User: The target is a TfoX domain protein from Hyphomicrobiales.

Target sequence: MDEDTIADLFSAFGPVRTRRMFGGRGLYADGLMFAIEVGGTLYLKADADHAALLESRGSVPFSYLAKGAVRTMTGFWSVPEAALDDGDDLAVLARRSLALARAAAAQKPVKKTAARPKKKTPRG

Starting antibody Fv, numbered sequentially along each chain: VH: QVQLQQSGPRLVRPSQTLSLTCAISGDSVSNTRVSWSWIRQSPSRGLEWLGRTYYNKRWRNYYAVSVKSRITVNPDTSRNQFTLQLNSVTPEDTALYYCARGLLNDGYNLYFDYWGQGTLVTVSS VL: QSALTQPASVSGSPGQSITISCTGTSSGIVYIGRVSWYQQHPDKAPKVLLYDSSKRPSGVSSRFSGSKSGNTASLTISGLQAEDQADYHCSSRAGPYEWVFGGGTKLTVL

Structure prediction before any mutation:
Amino acid sequence: MDEDTIADLFSAFGPVRTRRMFGGRGLYADGLMFAIEVGGTLYLKADADHAALLESRGSVPFSYLAKGAVRTMTGFWSVPEAALDDGDDLAVLARRSLALARAAAAQKPVKKTAARPKKKTPRG
Amino acid sequence: QVQLQQSGPRLVRPSQTLSLTCAISGDSVSNTRVSWSWIRQSPSRGLEWLGRTYYNKRWRNYYAVSVKSRITVNPDTSRNQFTLQLNSVTPEDTALYYCARGLLNDGYNLYFDYWGQGTLVTVSS
Amino acid sequence: QSALTQPASVSGSPGQSITISCTGTSSGIVYIGRVSWYQQHPDKAPKVLLYDSSKRPSGVSSRFSGSKSGNTASLTISGLQAEDQADYHCSSRAGPYEWVFGGGTKLTVL
């Protein structure tokens, strides 16, 4: 799934940045990962309550084969099929996932000021 | 009562396009609570879901990975039917083809509740 | 290619209970909690018996029941009758948007 397709899907949600990760891509908003893309399939970050909502709409947890065994990550659930074709619906779901990512980031210990700064060149 | 009536040729040559039609009575092809699938059956592979179409604000199409480069499923609202086109067929596409209605729960199939009568399609020189 | 495995055949006598298994394989991702079961008599289209592993659509006899444990869903037919002689297919989601079927099980009523 290319970046233009991702941008179109999330147009009602807002700007999305992608970053390569092992096995796929992370999807970021406001510097926080709220979703992943693996093999052309989108999965939203979810806690137990968000997962129950997504499951009621036909979503399944992200699963993959490792050494001939199925492994399941219950923190990421597929976008419901109906939401892939409804940008407002997807935006509601994605905002909840972003709120979860924001809450998780707020609970992490504060890094020391000696942490490596992110050097961004203004030329894009 | 919902009924699905299939039609189309039973013999197709290799490299040609297999085309089948499923006429619907007792329901509408644009019914937003259901989907319309093609499923085939062969001794070597058993039942095999090929793809579906359904209406949710616009027409949606989903195809099995094994055939997605060759398949098209099209609704026809004026005749209340839907069609299968499978391009570039080989003898491995020889099968009994079914159309089927699937009950949707918010865009995903729960199960297939009505099936057509089946069409045996032979792909042979 | 099928990510679901079924026994090729099972048999039972009238009045007994039999169970047909449907097991996810390492060849694909399947969701055992979302299995549906279909009965198919010769020269007929399949007919749904169960969905979501254990739920019965309206009009399906309570003699058909389903369960799951681990990576296996099971169909149980109690009070076996001659008309239960048929092929039985399980089906589940493959990934989030596709469907796969098991290879089918021929039930013989002796």
């Amino acid at each position: 799934m290319d970046e233009d397709t991702i941008a179109d899907l999330f147009s009602a949600f807002g700007p999305v940045r992608t970053r390569r990760m092992f096995g796929g891509r992370g999807l970021y908003a406001d510097g926080l990962m709220f979703a992943i893309e693996v093999g052309g399939t989108l999965y939203l970050k979810a806690d137990a309550d968000h997962a129950a909502l997504l499951e009621s709409r036909g979503s399944v947890p992200f699963s993959y084969l490792a050494k001939g065994a199925v492994r399941t990550m219950t923190g990421f659930w597929s976008v419901p099929e109906a939401a892939l074709d409804d940008g407002d619906d997807l935006a509601v779901l994605a905002r909840r996932s972003l709120a979860l990512a924001r809450a998780a980031a707020a609970q992490k210990p504060v890094k020391k000021t000696a942490a490596r700064p992110k050097k961004k060149t203004p030329r894009g | 009562q919902v009924q699905l009536q299939q039609s189309g040729p039973r013999l197709v040559r290799p490299s040609q396009t297999l085309s089948l039609t499923c006429a619907i009575s007792g329901d509408s092809v644009s019914n937003t609570r259901v989907s319309w699938s093609w499923i085939r059956q062969s001794p070597s592979r058993g039942l095999e879901w090929l793809g579906r179409t359904y209406y949710n604000k616009r027409w949606r199409n989903y195809y099995a990975v094994s055939v997605k480069s060759r398949i098209t499923v099209n609704p026809d609202t004026s005749r209340n039917q839907f069609t299968l086109q499978l391009n570039s067929v080989t003898p491995e596409d020889t099968a009994l083809y079914y159309c089927a209605r699937g009950l949707l729960n918010d865009g995903y199939n729960l199960y297939f509740d009505y099936w057509g009568q089946g069409t045996l399609v032979t792909v042979s020189s | 290619q099928s990510a679901l495995t079924q026994p090729a055949s099972v048999s039972g006598s009238p009045g007994q209970s039999i169970t047909i298994s449907c097991t996810g394989t390492s060849s694909g991702i399947v969701y055992i909690g979302r299995v549906s079961w279909y009965q198919q008599h010769p020269d007929k289209a399949p007919k749904v018996l169960l969905y979501d592993s254990s739920k019965r659509p309206s009009g399906v006899s309570s003699r058909f029941s389903g369960s799951k444990s681990g990576n296996t869903a099971s169909l149980t037919i109690s009070g076996l009758q001659a008309e239960d002689q048929a092929d039985y297919h399980c089906s589940s989601r493959a990934g989030p948007y596709e469907w796969v079927f098991g290879g089918g099980t021929k039930l013989t009523v002796l």

Reply: The structures and binding effects here are model predictions, so experiments might show something different.

User: What does light-chain Tyr31→Arg/Tyr97→His do in the first trial?

Reply: The pair is predicted to impair binding severely. In the starting design, Tyr31 in CDR-L1 rests against target Val60 and Pro61, while Tyr97 in CDR-L3 lies against target Glu81 and Leu84 and hydrogen-bonds to the backbone of Val79. The variant has no reliable bound structure, and the effects of the two substitutions cannot be separated. The starting design remains the current lead.

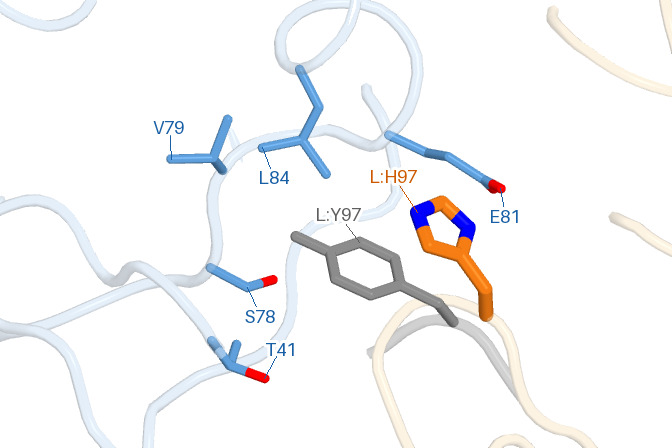
Light-chain Tyr97→His is overlaid on the earlier pose, with the old side chain gray, the new one orange, and target residues including Val79, Glu81 and Leu84 blue. In every panel, a dashed line is a polar contact in that particular model; the text follows the consensus of the predictions, so the two can differ.

User: What about light-chain Tyr97→Phe alone?

Reply: It is expected to reduce affinity sharply and is dropped. Phenylalanine keeps the ring but lacks the hydroxyl, which suggests that the hydrogen bond to target Val79 matters. The variant cannot be placed with confidence, so this remains an inference.

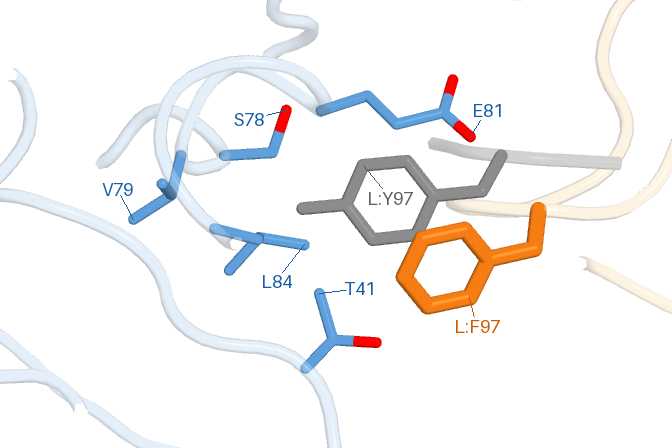
Light-chain Tyr97→Phe is overlaid on the earlier pose near target Val79, Glu81 and Leu84.

User: How does heavy-chain Arg60→Tyr fare?

Reply: This variant is predicted to bind worse, so arginine stays. In CDR-H2, Arg60 lies against target Asp85 and forms a salt bridge with it. Tyrosine keeps the contact but cannot pair with the negative charge, a likely reason for the decline. Packing is also lost between heavy-chain Arg58 and target Asp85, and between heavy-chain Asp106 and target Arg57.

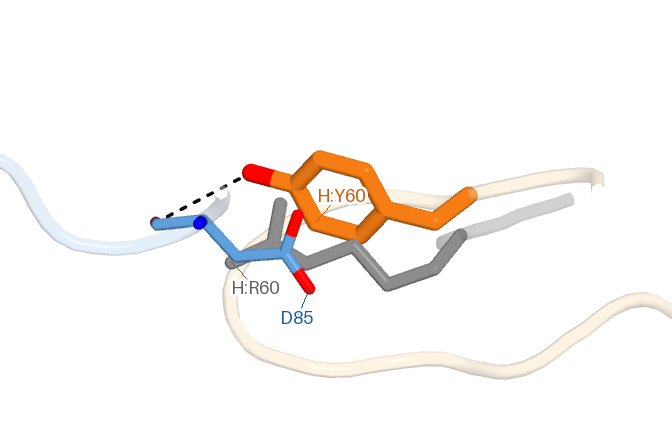
Heavy-chain Arg60→Tyr is shown beside target Asp85.

User: And heavy-chain Arg52→Gly?

Reply: It is predicted to be very harmful. Arg52, also in CDR-H2, forms a salt bridge with target Glu81, and no dependable pose emerges without it. Glycine removes the positive charge facing this acidic patch and may also loosen the loop. The current lead is unchanged.

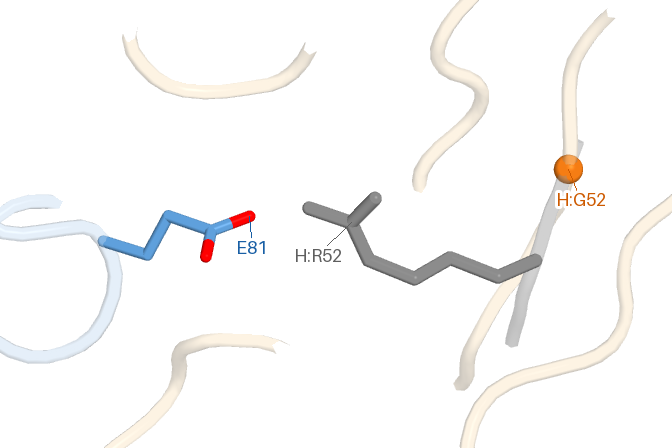
Heavy-chain Arg52→Gly is shown with target Glu81.

User: What happens with light-chain Tyr97→Trp?

Reply: The variant is predicted to bind far worse and is set aside. Its position on the target is uncertain, but the bulkier indole probably cannot reproduce tyrosine's fit against target Glu81 and Leu84 together with its bond to Val79. As with phenylalanine, being aromatic appears insufficient.

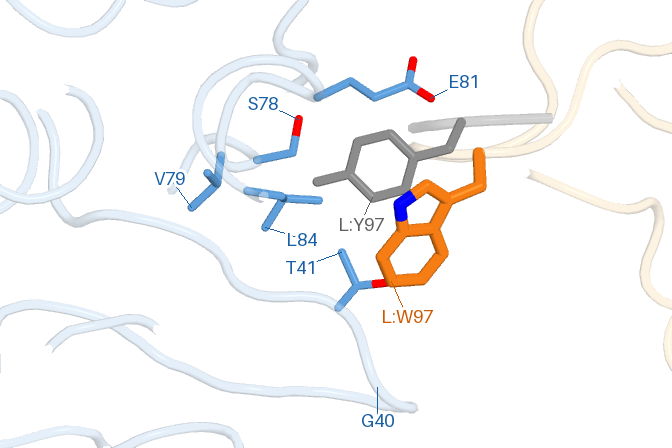
Light-chain Tyr97→Trp is superimposed on the earlier pose near target Val79, Glu81 and Leu84.

User: What does heavy-chain Asp106→Tyr do?

Reply: It is expected to reduce affinity and is not kept. Asp106 in CDR-H3 sits against target Arg57 and makes a salt bridge to it, whereas tyrosine retains only the packing. Elsewhere, heavy-chain Tyr62 gains a hydrogen bond to the backbone of target Glu81, and light-chain Arg34 settles against target Ser56. These gains apparently do not make up for the lost charge pair.

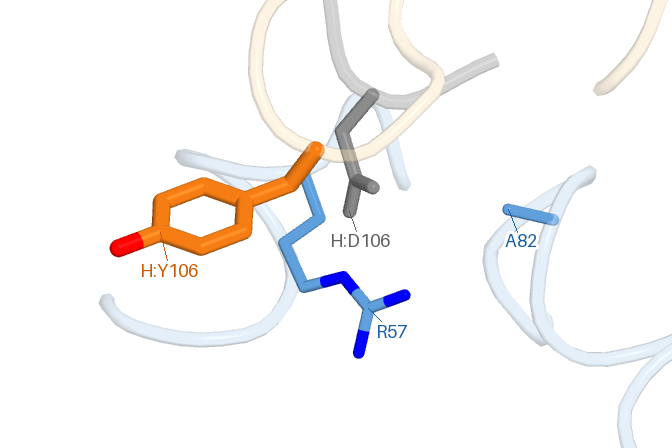
Heavy-chain Asp106→Tyr is shown with target Arg57 and Ala82.

User: How about light-chain Tyr31→Pro?

Reply: This is predicted to impair binding, so the current lead stands. Where tyrosine covers target Val60 and Pro61, proline only grazes Pro61, Ser63 and Thr72, and the loss of nonpolar contact may be responsible. Light-chain Arg93 also trades its hydrogen bond to the backbone of target Gly58 for a salt bridge with Glu81, and heavy-chain Asp106 loses its packing against target Arg57.

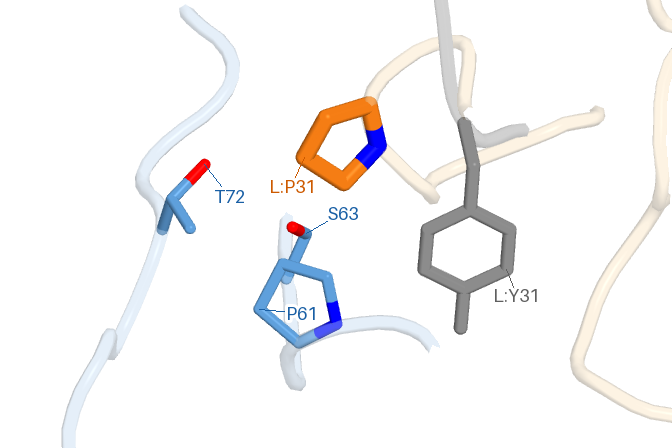
Light-chain Tyr31→Pro is shown near target Pro61, Ser63 and Thr72, with the old binder overlaid on the new pose.

User: What comes of heavy-chain Tyr54→His/Trp59→Val?

Reply: Together they are expected to enhance affinity, and this variant becomes the current lead. Both sit in CDR-H2. Tyr54 leans against target Glu81, while the smaller, polar histidine hydrogen-bonds to it. Position 59 has no consistent target contact before or after, so any effect there is presumably indirect.

Heavy-chain Arg60 gains a hydrogen bond to the backbone of target Leu84. Meanwhile, heavy-chain Arg58 loses its packing against target Asp85, and light-chain Arg34 loses its bond to the backbone of target Glu55. Better polar pairing may contribute, but neither substitution can be credited alone.

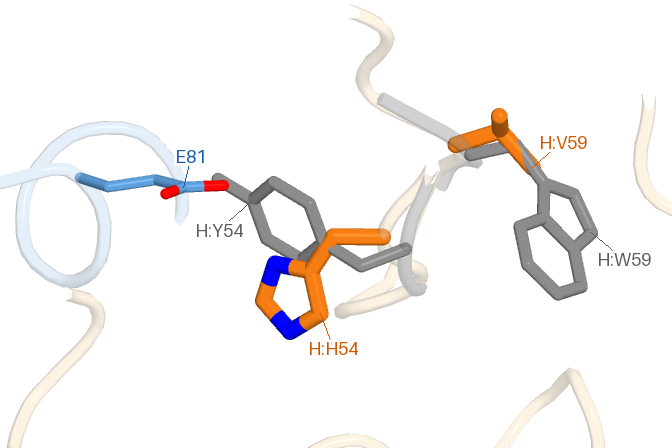
Heavy-chain Tyr54→His/Trp59→Val is shown with target Glu81, with the old binder overlaid on the new pose.

User: What about heavy-chain Tyr108→Arg/light-chain Tyr31→Pro?

Reply: The combination is predicted to bind far worse than the current lead and is discarded. In that lead, heavy-chain Tyr108 in CDR-H3 lies against target Arg57 and Gly58. Light-chain Tyr31 now covers target Val60, Pro61 and Ser63 and hydrogen-bonds to the Pro61 backbone. Replacing both rings leaves no trustworthy pose, and this trial cannot apportion the loss.

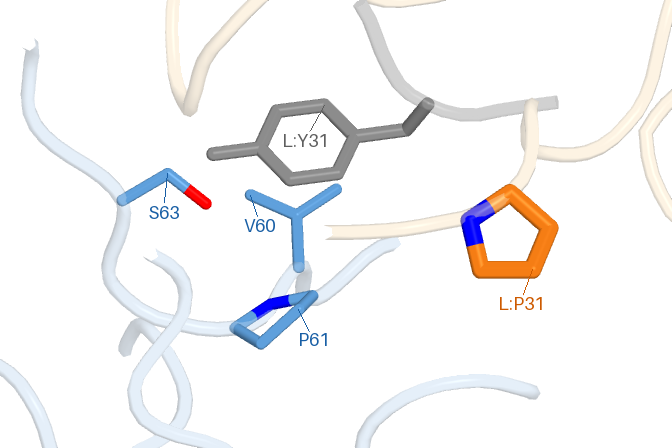
Light-chain Tyr31→Pro is overlaid on the earlier pose beside target Val60, Pro61 and Ser63.

User: And light-chain Tyr31→Asn?

Reply: It is predicted to be very harmful, so tyrosine stays. Asparagine merely brushes target Val60, Pro61 and Thr72, and the backbone hydrogen bond disappears. Like proline, it seems too small to cover this largely nonpolar patch.

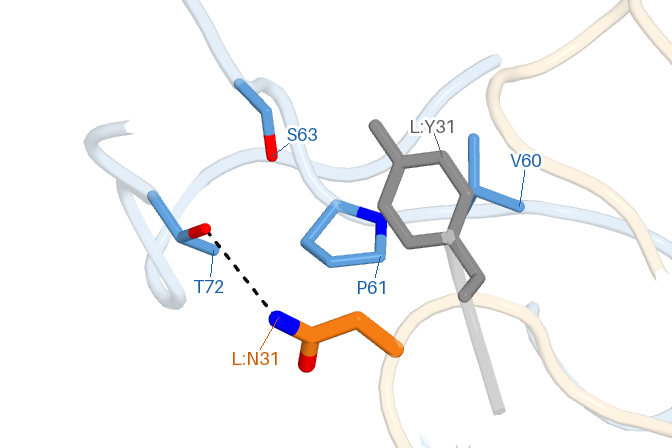
Light-chain Tyr31→Asn is shown with target Val60, Pro61, Ser63 and Thr72.

User: How does heavy-chain Asp106→Ile/light-chain Tyr31→His fare?

Reply: This pair is expected to reduce affinity greatly and is not carried forward. Isoleucine cannot form aspartate's salt bridge to target Arg57, and histidine may lack tyrosine's reach around target Pro61. With no reliable pose, either substitution or both could be responsible.

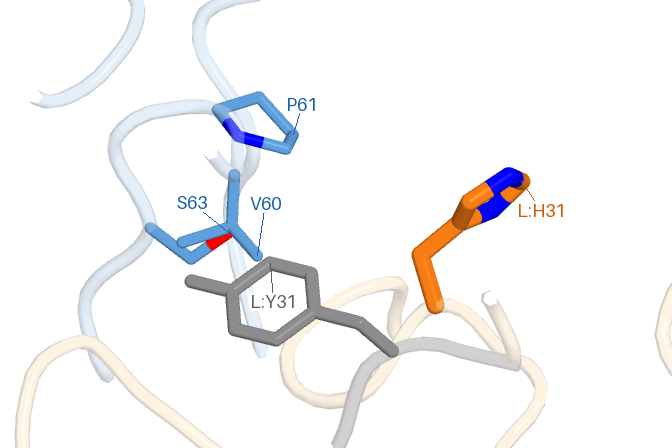
Light-chain Tyr31→His is superimposed on the earlier pose near target Val60, Pro61 and Ser63.

User: What does heavy-chain Tyr108→Arg do by itself?

Reply: It is predicted to impair binding severely, leaving the current lead in place. The antibody adopts a different pose, in which arginine only skims target Glu81 instead of lying against Arg57 and Gly58. Repulsion from target Arg57 and loss of the ring's packing are both plausible causes.

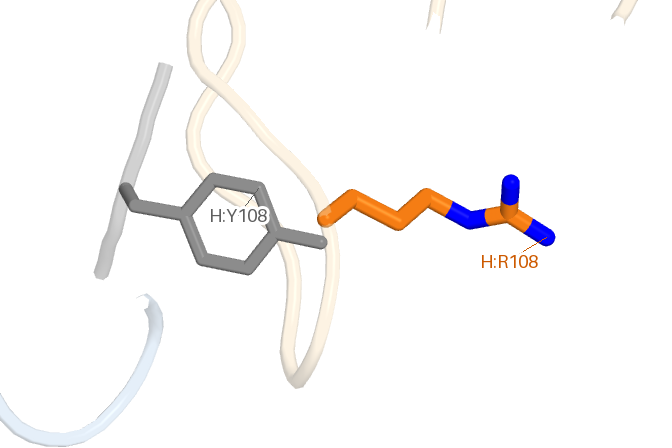
Heavy-chain Tyr108→Arg is shown with the old binder overlaid on the new pose and no target residue near enough to draw.

User: What happens with heavy-chain Gly107→Ser?

Reply: It is predicted to improve binding greatly, and the variant becomes the current lead. The local contacts do not explain this: glycine in CDR-H3 only grazes target Glu81, and serine only grazes target Ser56 and Arg57.

Elsewhere, light-chain Ser26 gains a backbone-to-backbone hydrogen bond with target Val70, while light-chain Ile29 and Arg93 gain packing against target Leu65 and Gly58, respectively. Heavy-chain His54 loses its hydrogen bond to target Glu81, heavy-chain Asp106 its salt bridge to target Arg57, and heavy-chain Tyr108 its packing against target Gly58. Serine is less flexible than glycine and might reshape the loop so that the light chain seats better.

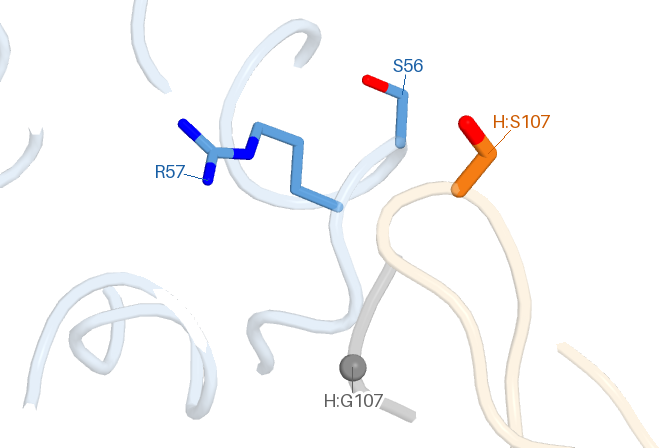
Heavy-chain Gly107→Ser is shown near target Ser56 and Arg57, with the old binder overlaid on the new pose.

User: And light-chain Pro96→Lys?

Reply: This variant is predicted to bind far worse, so proline is retained. Pro96 in CDR-L3 nestles among target Thr41, Tyr43, Val60 and Ser78. The lysine variant cannot be placed reliably, perhaps because a long, charged side chain fits poorly there or because the loop needs proline's rigidity.

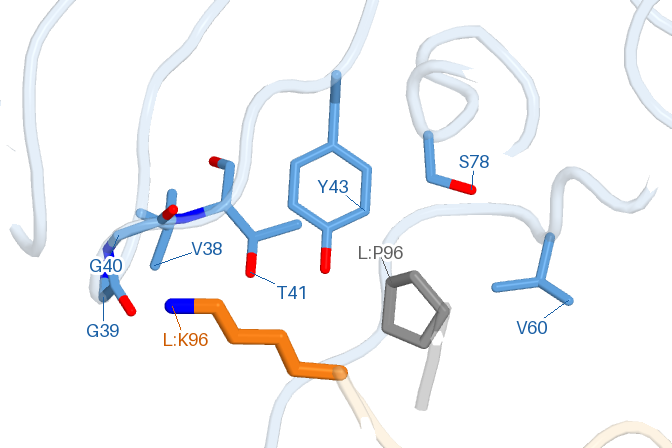
Light-chain Pro96→Lys is overlaid on the earlier pose among target residues including Thr41, Tyr43, Val60 and Ser78.

User: Which design is best overall, and what does this target want from a binder?

Reply: The best carries heavy-chain Tyr54→His/Trp59→Val/Gly107→Ser. It is predicted to bind far better than the starting design, with a confidently modelled interface.

Final sequence: VH: QVQLQQSGPRLVRPSQTLSLTCAISGDSVSNTRVSWSWIRQSPSRGLEWLGRTHYNKRVRNYYAVSVKSRITVNPDTSRNQFTLQLNSVTPEDTALYYCARGLLNDSYNLYFDYWGQGTLVTVSS VL: QSALTQPASVSGSPGQSITISCTGTSSGIVYIGRVSWYQQHPDKAPKVLLYDSSKRPSGVSSRFSGSKSGNTASLTISGLQAEDQADYHCSSRAGPYEWVFGGGTKLTVL

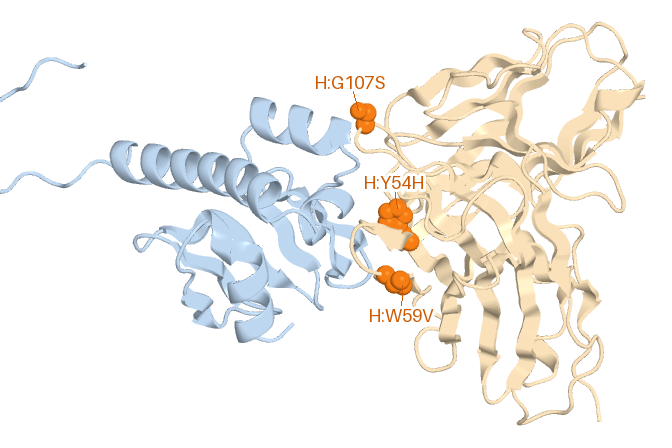
The whole final complex is shown with the target pale blue, the binder pale orange, and side chains that differ from the start as orange spheres.

The predictions favor positive charge facing the target's acidic patch, with heavy-chain Arg52 paired to target Glu81 and heavy-chain Arg60 to target Asp85. They also favor a broad ring at light-chain Tyr31 over target Val60 and Pro61, compact light-chain Pro96, and light-chain Tyr97, whose hydroxyl appears to reach the backbone of target Val79.

Serine is preferred at heavy-chain 107, as is the heavy-chain His54/Val59 pair, although none of these makes a firm target contact in the final model. Heavy-chain Asp106 is preferred to tyrosine in the starting design, but its salt bridge is absent from the best one.

The predictions argue against removing either paired arginine, shrinking light-chain Tyr31, exchanging light-chain Tyr97 for another aromatic, or putting a long, positively charged side chain at light-chain 96 or heavy-chain 108.